Student: Which surface of the target, a DinB-like domain-containing protein from Bacillales, does this minibinder cover?

Target: MREENIFKQLETVRNITVELLETIHETKWDAIPEGFRNNIRWNAGHILTIQELFANGFHSISKNLPGRYLDYFSKDTSPANWGEQAPSKEELLRLLKDQSAWIRTACEGNLEQKLDKPFRGFETFGELLLFGSFHEGLHTGIINAQDKIVSEHK

Starting binder: MKKEERKKYMEELLEEIAENFEFLEELIDLAIEPAIASEAVKKNLKNEEDKEEIKEELAEGLNMIFQLMKSTVKNIKDLAAEYEEAAKKLQ

Co-folded model of the target and the binder:
């Protein structure tokens, strides 16, 4: 079933992200490793926030995420601009785990449905969500790099 | 030939071209992060096995982004060609 294959791919990539993040002690999440402009906490929030935007067709994230997530984790943001209330490892992991089920429930039966208008050459929600999964994989690779550098501390 | 329908189609082509340029800009921005990570790993990670693994992973991601950029440029060229054909038929 085509939709089931898409949901399984989204969930498989998310499980890789969550498994990696679970292994990284929270004390490492705020370090900005030499050469980077952001940290593990930012990348985790960015994965979550961008995929939520895609799943909502760019209308809103407030349905399942606090509105401040756009201010903290959107493109061109950084940890330097956060207040003292950045989300904890526990909160981010919970939301990342919940998001897969939410997307399946909200989008099941509709992944072949066309977007209201084409976006960046993607015509269906399924195509957009698969691009979001690719985007997630890039940022998970960056998290892995950040973790290795922080752990090796010079 | 309906002139107003052709003009509307041409406007839609320009909108689609604009969307593809916006996507190209996002792909450029997306490439910055793994490029930064690749340089940071090269400079700051000592474990050779970890270094090679992460560099290969980042390079694969960057190559995929570059292929998407090339595809986006092709889309823009195709849309521009369609626009030119529609403009000839308008006259």
């Amino acid at each position: 079933m085509r939709e089931e294959n898409i949901f399984k791919q989204l969930e498989t990539v998310r499980n890789i992200t969550v498994e990696l993040l679970e292994t990284i002690h929270e004390t490492k999440w705020d370090a900005i490793p030499e050469g980077f402009r952001n940290n593990i906490r930012w990348n985790a929030g960015h994965i979550l926030t961008i995929q939520e935007l895609f799943a909502n067709g760019f209308h809103s994230i407030s349905k399942n995420l606090p509105g401040r997530y756009l201010d903290y984790f959107s493109k061109d943001t950084s940890p330097a601009n956060w207040g003292e209330q950045a989300p904890s490892k526990e909160e981010l992991l919970r939301l990342l785990k919940d998001q897969s089920a939410w997307i399946r429930t909200a989008c099941e039966g509709n992944l072949e449905q066309k977007l209201d208008k084409p976006f960046r050459g993607f015509e269906t929600f399924g195509e957009l969500l698969l691009f979001g999964s690719f985007h997630e994989g890039l940022h998970t690779g960056i998290i892995n790099a950040q973790d290795k550098i922080v752990s090796e501390h010079k | 030939m309906k002139k107003e329908e052709r003009k509307k189609y041409m406007e839609e082509l320009l909108e689609e071209i604009a969307e593809n340029f916006e996507f190209l800009e996002e792909l450029i921005d997306l490439a910055i992060e793994p490029a930064i990570a690749s340089e940071a790993v090269k400079k700051n990670l000592k474990n050779e096995e970890d270094k090679e693994e992460i560099k290969e992973e980042l390079a694969e991601g960057l190559n995929m982004i570059f292929q998407l950029m090339k595809s986006t440029v092709k889309n823009i060229k195709d849309l521009a060609a369609e626009y030119e054909e529609a403009a000839k038929k308008l006259q």

Tutor: Its two helices and connecting loop cover a helical stretch from target Phe131 to His153, plus loops around target Phe36, Lys75 and Arg120. All the structures and binding effects we discuss are computed, not measured. Each step is compared with the template, the best design so far, and every replacement is in the binder.

Student: Is p.Gly61Asn likely to gain or lose affinity?

Tutor: Likely neither; predicted affinity holds. In the second helix, glycine and asparagine both just graze target Phe134 and Leu138, so the added amide finds no polar partner.

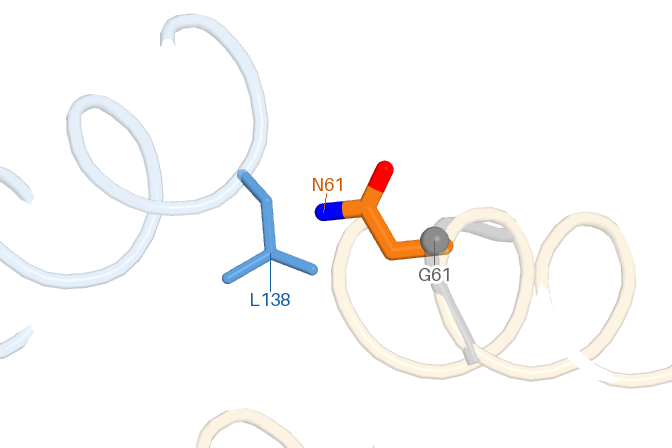
The p.Gly61Asn replacement near target Leu138, with the old side chain gray, the new one orange and target residues blue. The close-ups each come from a single predicted structure, whose polar contacts are dashed; the text goes by what most predictions agree on, which may be fewer bonds.

Student: Quick check on p.Glu26Val: gain, loss or wash?

Tutor: A predicted wash. This first-helix glutamate forms salt bridges with target Lys75 and Arg120, whereas valine only brushes target Phe131. Binder Leu30 gains contact with target Phe131, Phe134 and His135, which may compensate.

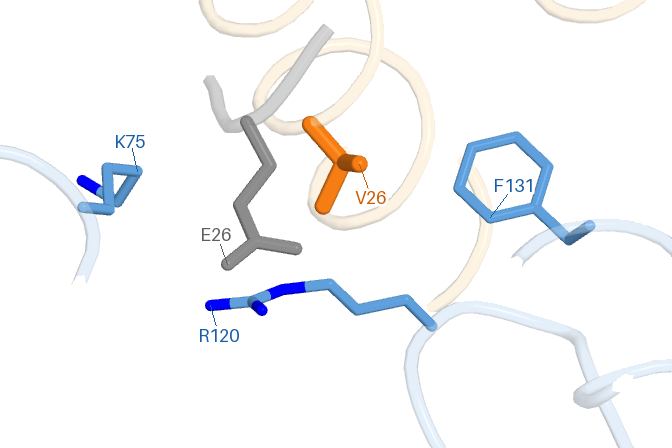
The p.Glu26Val replacement with target Lys75, Arg120 and Phe131.

Student: Would p.Lys43Asp be worth keeping?

Tutor: Not especially; modelled binding hardly changes. Neither side chain, late in the first helix, touches the target consistently, which probably explains why reversing the charge matters little.

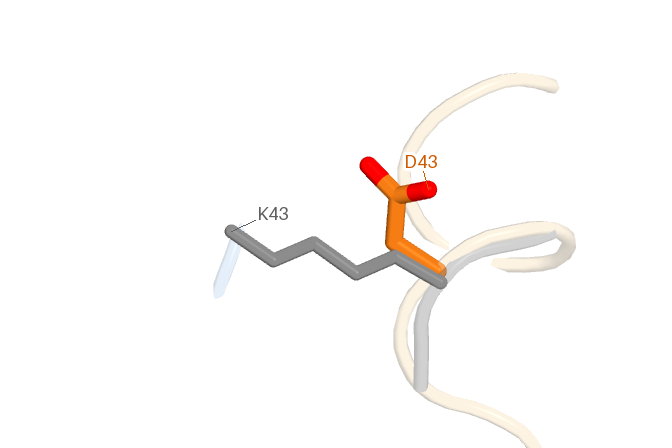
The p.Lys43Asp replacement, with no target residue close enough to draw.

Student: How is p.Leu45Ile likely to affect affinity?

Tutor: It is predicted to lose affinity. Both side chains reach from the loop to target Lys148, Ile149 and Glu152. However, binder Asn44 loses its hydrogen bond to the backbone of target Glu34, and binder Asp50 comes near the like-charged target Glu152. Isoleucine branches closer to the backbone, which may shift the loop.

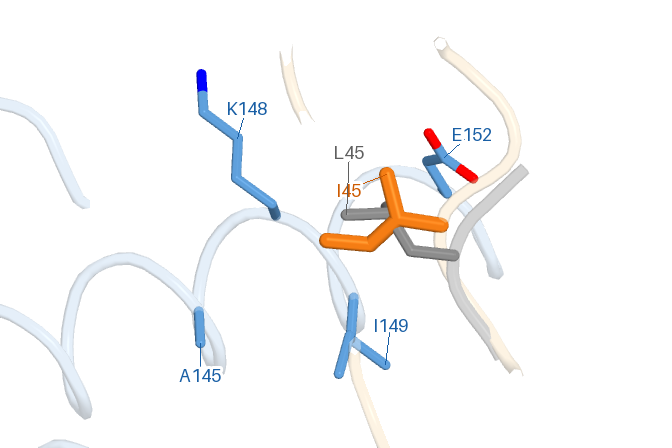
The p.Leu45Ile replacement with target Ala145, Lys148, Ile149 and Glu152.

Student: Gain, loss or wash for p.Ile36Glu, p.Leu45Pro and p.Leu68Met together?

Tutor: A large predicted loss. Binder Glu36 gains a salt bridge with target Arg37, and Met68 still meets target Phe134. But Pro45 gives up leucine's contacts, while binder Asn44 and Lys46 lose their hydrogen bonds to target Glu34 and Glu152. A loop distorted by rigid proline is plausible, though this step doesn't isolate it.

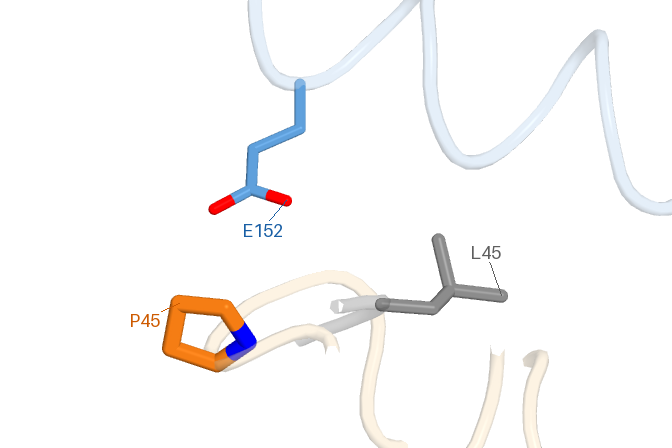
The p.Leu45Pro replacement near target Glu152, with the old binder laid onto the new pose.

Student: Is p.Ile28Ala worth adopting?

Tutor: Yes, predicted binding improves, and this becomes the template. Neither residue at this first-helix position has a lasting target contact, but binder Leu68 now reaches target Phe131. The smaller side chain may let the helices settle differently.

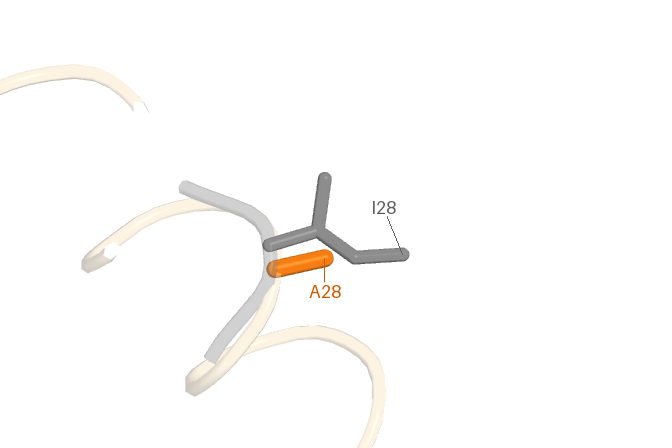
The p.Ile28Ala replacement, with no target residue within drawing range.

Student: Should p.Glu19Lys, p.Phe23Leu and p.Lys46Asp together raise or lower affinity?

Tutor: They are expected to lower it. In the first helix, Glu19 has a salt bridge to target Arg120 and a hydrogen bond to its backbone; lysine keeps neither. Leu23 retains target Arg120 and Phe122 but loses Phe131. In the loop, Asp46 keeps the backbone hydrogen bond to target Glu152 but brings a like charge close. Any of these could contribute.

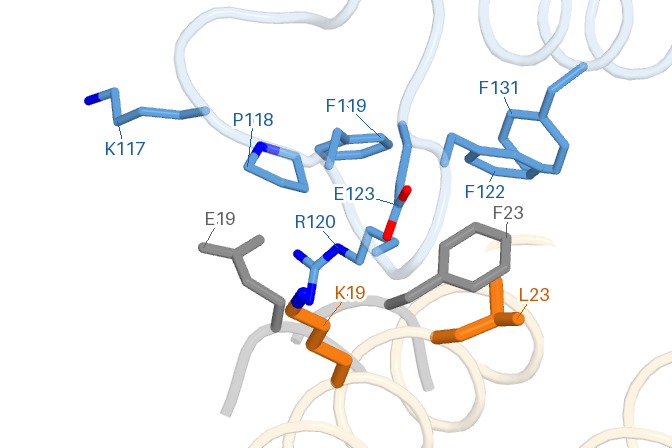
The p.Glu19Lys and p.Phe23Leu replacements among target residues including Arg120, Phe122 and Phe131.

Student: And p.Glu15Leu: gain, loss or wash?

Tutor: A wash, by prediction. Leucine gives up this first-helix glutamate's salt bridge with target Lys117 and finds no steady partner. That pairing seems dispensable, as salt bridges exposed to water often are.

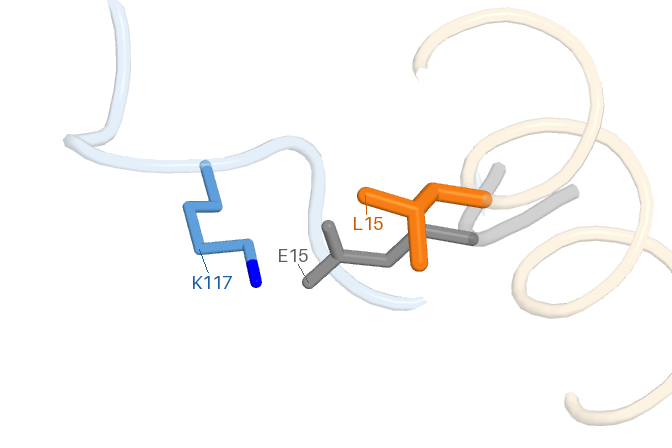
The p.Glu15Leu replacement near target Lys117.

Student: Would p.Pro34Val, p.Ala35Thr and p.Met64Gln be worth keeping as a set?

Tutor: Yes, computed binding improves, and all three join the template. In the first helix, Val34 grazes target Leu138 where proline grazed Ile142, and position 35 stays clear of the target. In the second, Gln64 rests against target Phe134, as methionine does. Binder Glu19 and Leu30 gain contact with target Phe119 and His135, respectively. Removing proline may relax the helix, but no single replacement can take the credit.

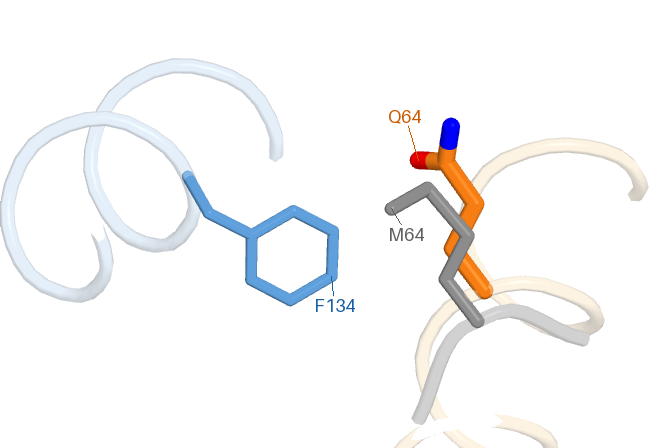
The p.Met64Gln replacement beside target Phe134.

Student: Is p.Ile36Glu alone likely to gain or lose affinity?

Tutor: Neither; predicted affinity stays about level. This first-helix position trades a glancing contact with target Gly35 for a salt bridge with target Arg37. Apparently that adds little, perhaps because charged groups must shed water to pair.

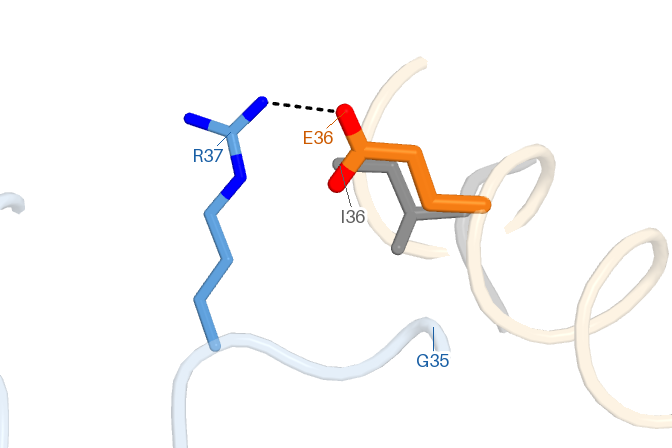
The p.Ile36Glu replacement with target Gly35 and Arg37.

Student: What's the verdict on p.Glu16Lys, p.Glu19Ser and p.Ala86Val?

Tutor: A modelled wash. In the first helix, Lys16 turns a like-charge encounter with target Glu123 into a salt bridge. Ser19 loses the salt bridge to target Arg120 but hydrogen-bonds to the backbone of both Arg120 and Gly121. Position 86, in the second helix, stays off the interface. Gains and losses may cancel.

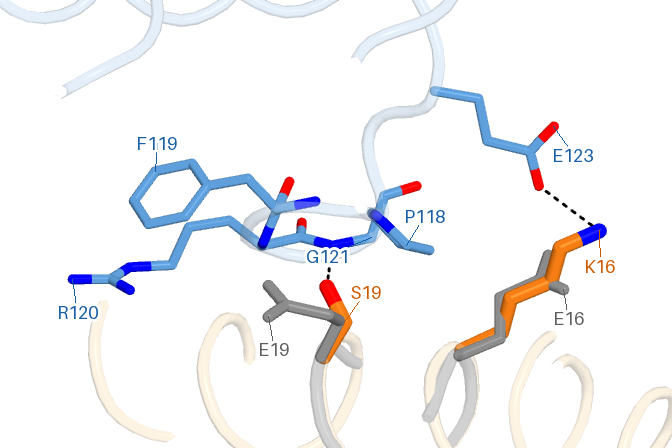
The p.Glu19Ser and p.Glu16Lys replacements near target Pro118, Arg120, Gly121 and Glu123.

Student: If p.Leu68Met were adopted alone, would it help?

Tutor: Not especially; predicted binding barely moves. From the second helix, methionine covers target Phe131 and Phe134 just as leucine does, so either hydrophobic side chain seems to suit these rings.

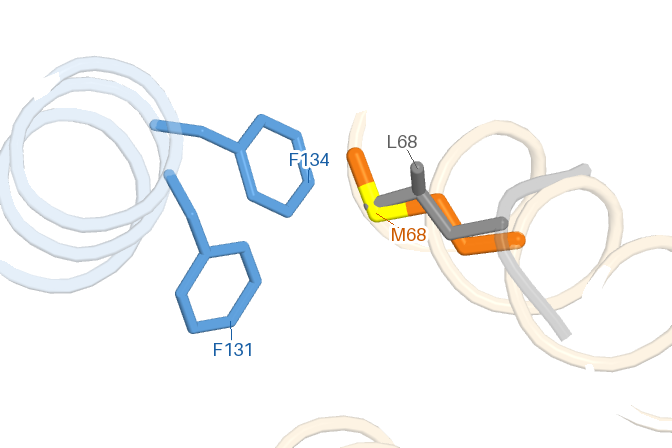
The p.Leu68Met replacement with target Phe131 and Phe134.

Student: Which way is p.Leu30Ser likely to move affinity?

Tutor: Down, the prediction says. This first-helix leucine lies against target His135 and Leu138, which small, polar serine hardly reaches. Binder Asp29 also loses its salt bridge with target Lys75, and binder Glu19 its hydrogen bond to the Arg120 backbone. Leucine's bulk probably helps seat the whole helix.

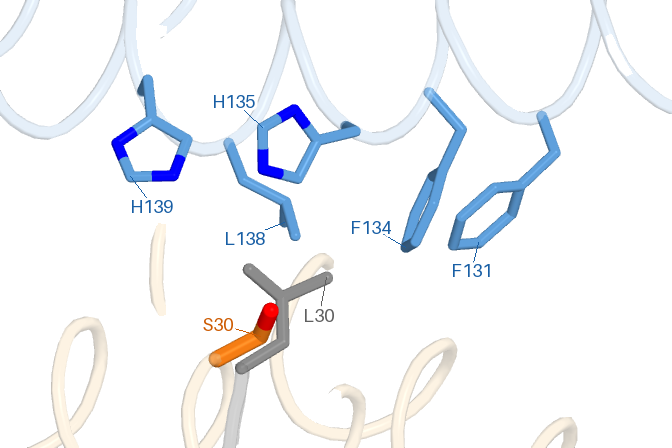
The p.Leu30Ser replacement among target Phe131, Phe134, His135, Leu138 and His139.

Student: Gain, loss or wash for p.Val34Trp, p.Leu45Lys and p.Ile54Val?

Tutor: A large predicted loss, with no reliable placement of the binder, so the new contacts are unknown. In the template, Val34 skims target Leu138, Leu45 meets target Lys148, Ile149 and Glu152, and second-helix Ile54 meets target Ala145 and Lys148. Tryptophan might crowd the interface, lysine might suit that patch poorly, and valine might fall short; these effects can't be separated.

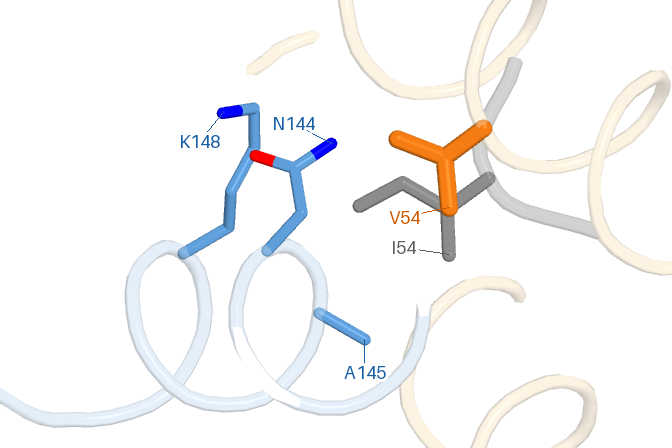
The p.Ile54Val replacement with target Asn144, Ala145 and Lys148.

Student: Is the combination of p.Arg6Leu, p.Glu16Lys and p.Leu68Met worth keeping?

Tutor: Not particularly; expected binding is much the same. Position 6, early in the first helix, stays away from the target. Lys16 again pairs with target Glu123 and Met68 covers the same rings, while binder Leu27 loses target Phe131. Again, the new salt bridge brings no evident net benefit.

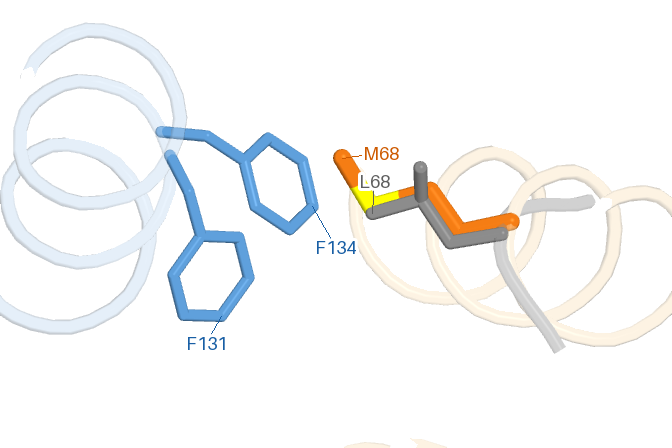
The p.Leu68Met replacement beside target Phe131 and Phe134.

Student: Are p.Glu22Asp, p.Phe23Glu and p.Lys46Arg likely to gain or lose affinity?

Tutor: Likely neither; computed affinity holds. In the first helix, the shorter Asp22 loses contact with target Arg120. Glu23 keeps phenylalanine's contacts with target Arg120, Phe122 and Phe131 and adds a salt bridge to Arg120, which may make up for the missing ring. Arg46 preserves the loop's backbone hydrogen bond to target Glu152.

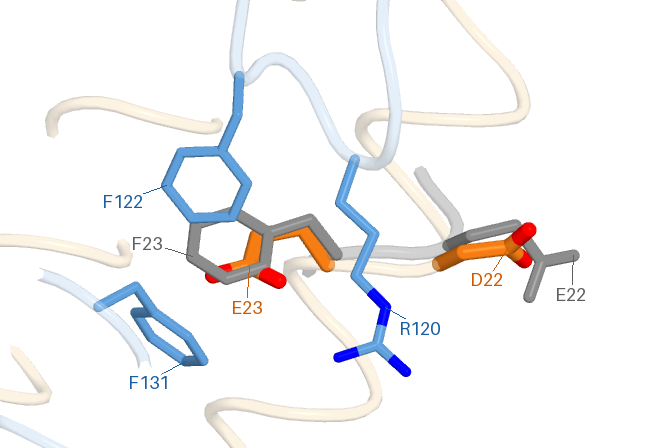
The p.Phe23Glu and p.Glu22Asp replacements with target Arg120, Phe122 and Phe131.

Student: Quick check on p.Phe23Val, p.Glu26Gln and p.Glu57Arg: gain, loss or wash?

Tutor: A predicted loss. Val23 keeps only target Phe122, and neutral Gln26 leaves target Arg120 for target Phe54. In the second helix, Arg57 loses glutamate's faint contact with target Gly141 and Asn144. Binder Glu19 also loses its hydrogen bond to the Arg120 backbone. A weakened hold on that loop may be responsible, despite a new salt bridge from binder Glu82 to Arg120.

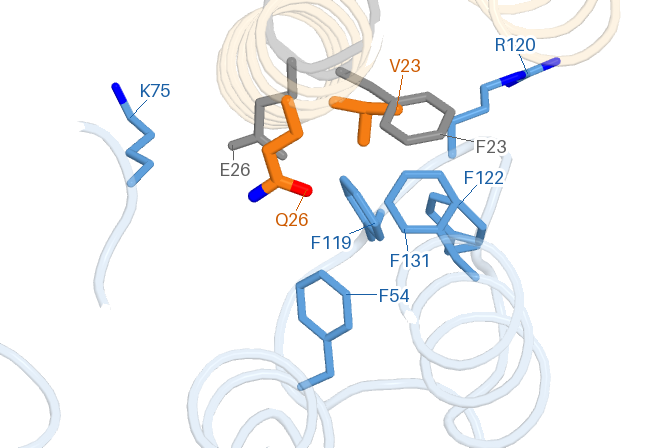
The p.Phe23Val and p.Glu26Gln replacements among target residues including Phe54, Arg120, Phe122 and Phe131.

Student: Which design comes out best overall?

Tutor: The template carrying p.Ile28Ala, p.Pro34Val, p.Ala35Thr and p.Met64Gln. It is predicted to bind far better than the starting design, with a confidently modelled interface.

Final binder: MKKEERKKYMEELLEEIAENFEFLEELADLAIEVTIASEAVKKNLKNEEDKEEIKEELAEGLNQIFQLMKSTVKNIKDLAAEYEEAAKKLQ

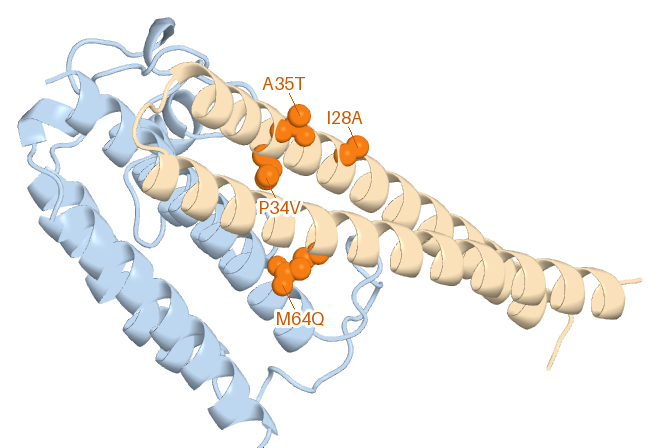
The whole final complex, with the target pale blue, the binder pale orange and side chains that differ from the start as orange spheres.

Student: So what does this target want from a binder?

Tutor: The predictions favor hydrophobic cover over target Phe131, Phe134, His135 and Leu138, supplied by binder Leu27, Leu30, Ile65 and leucine or methionine at 68. They also favor leucine at binder 45, against target Lys148, Ile149 and Glu152, with the neighboring hydrogen bonds to target Glu34 and Glu152 intact.

At target Arg120, they favor a backbone hydrogen bond from binder 19, which glutamate or serine can provide, and a side chain at binder 23 that also reaches target Phe131, as phenylalanine and glutamate do. That evidence comes mostly from combined replacements. Beyond these anchors, they favor binder Ala28 and, as a set, Val34, Thr35 and Gln64.

They argue against serine at binder 30 and against disturbing Leu45, even with isoleucine. Extra salt bridges from binder 16 or 36 bring no clear predicted gain.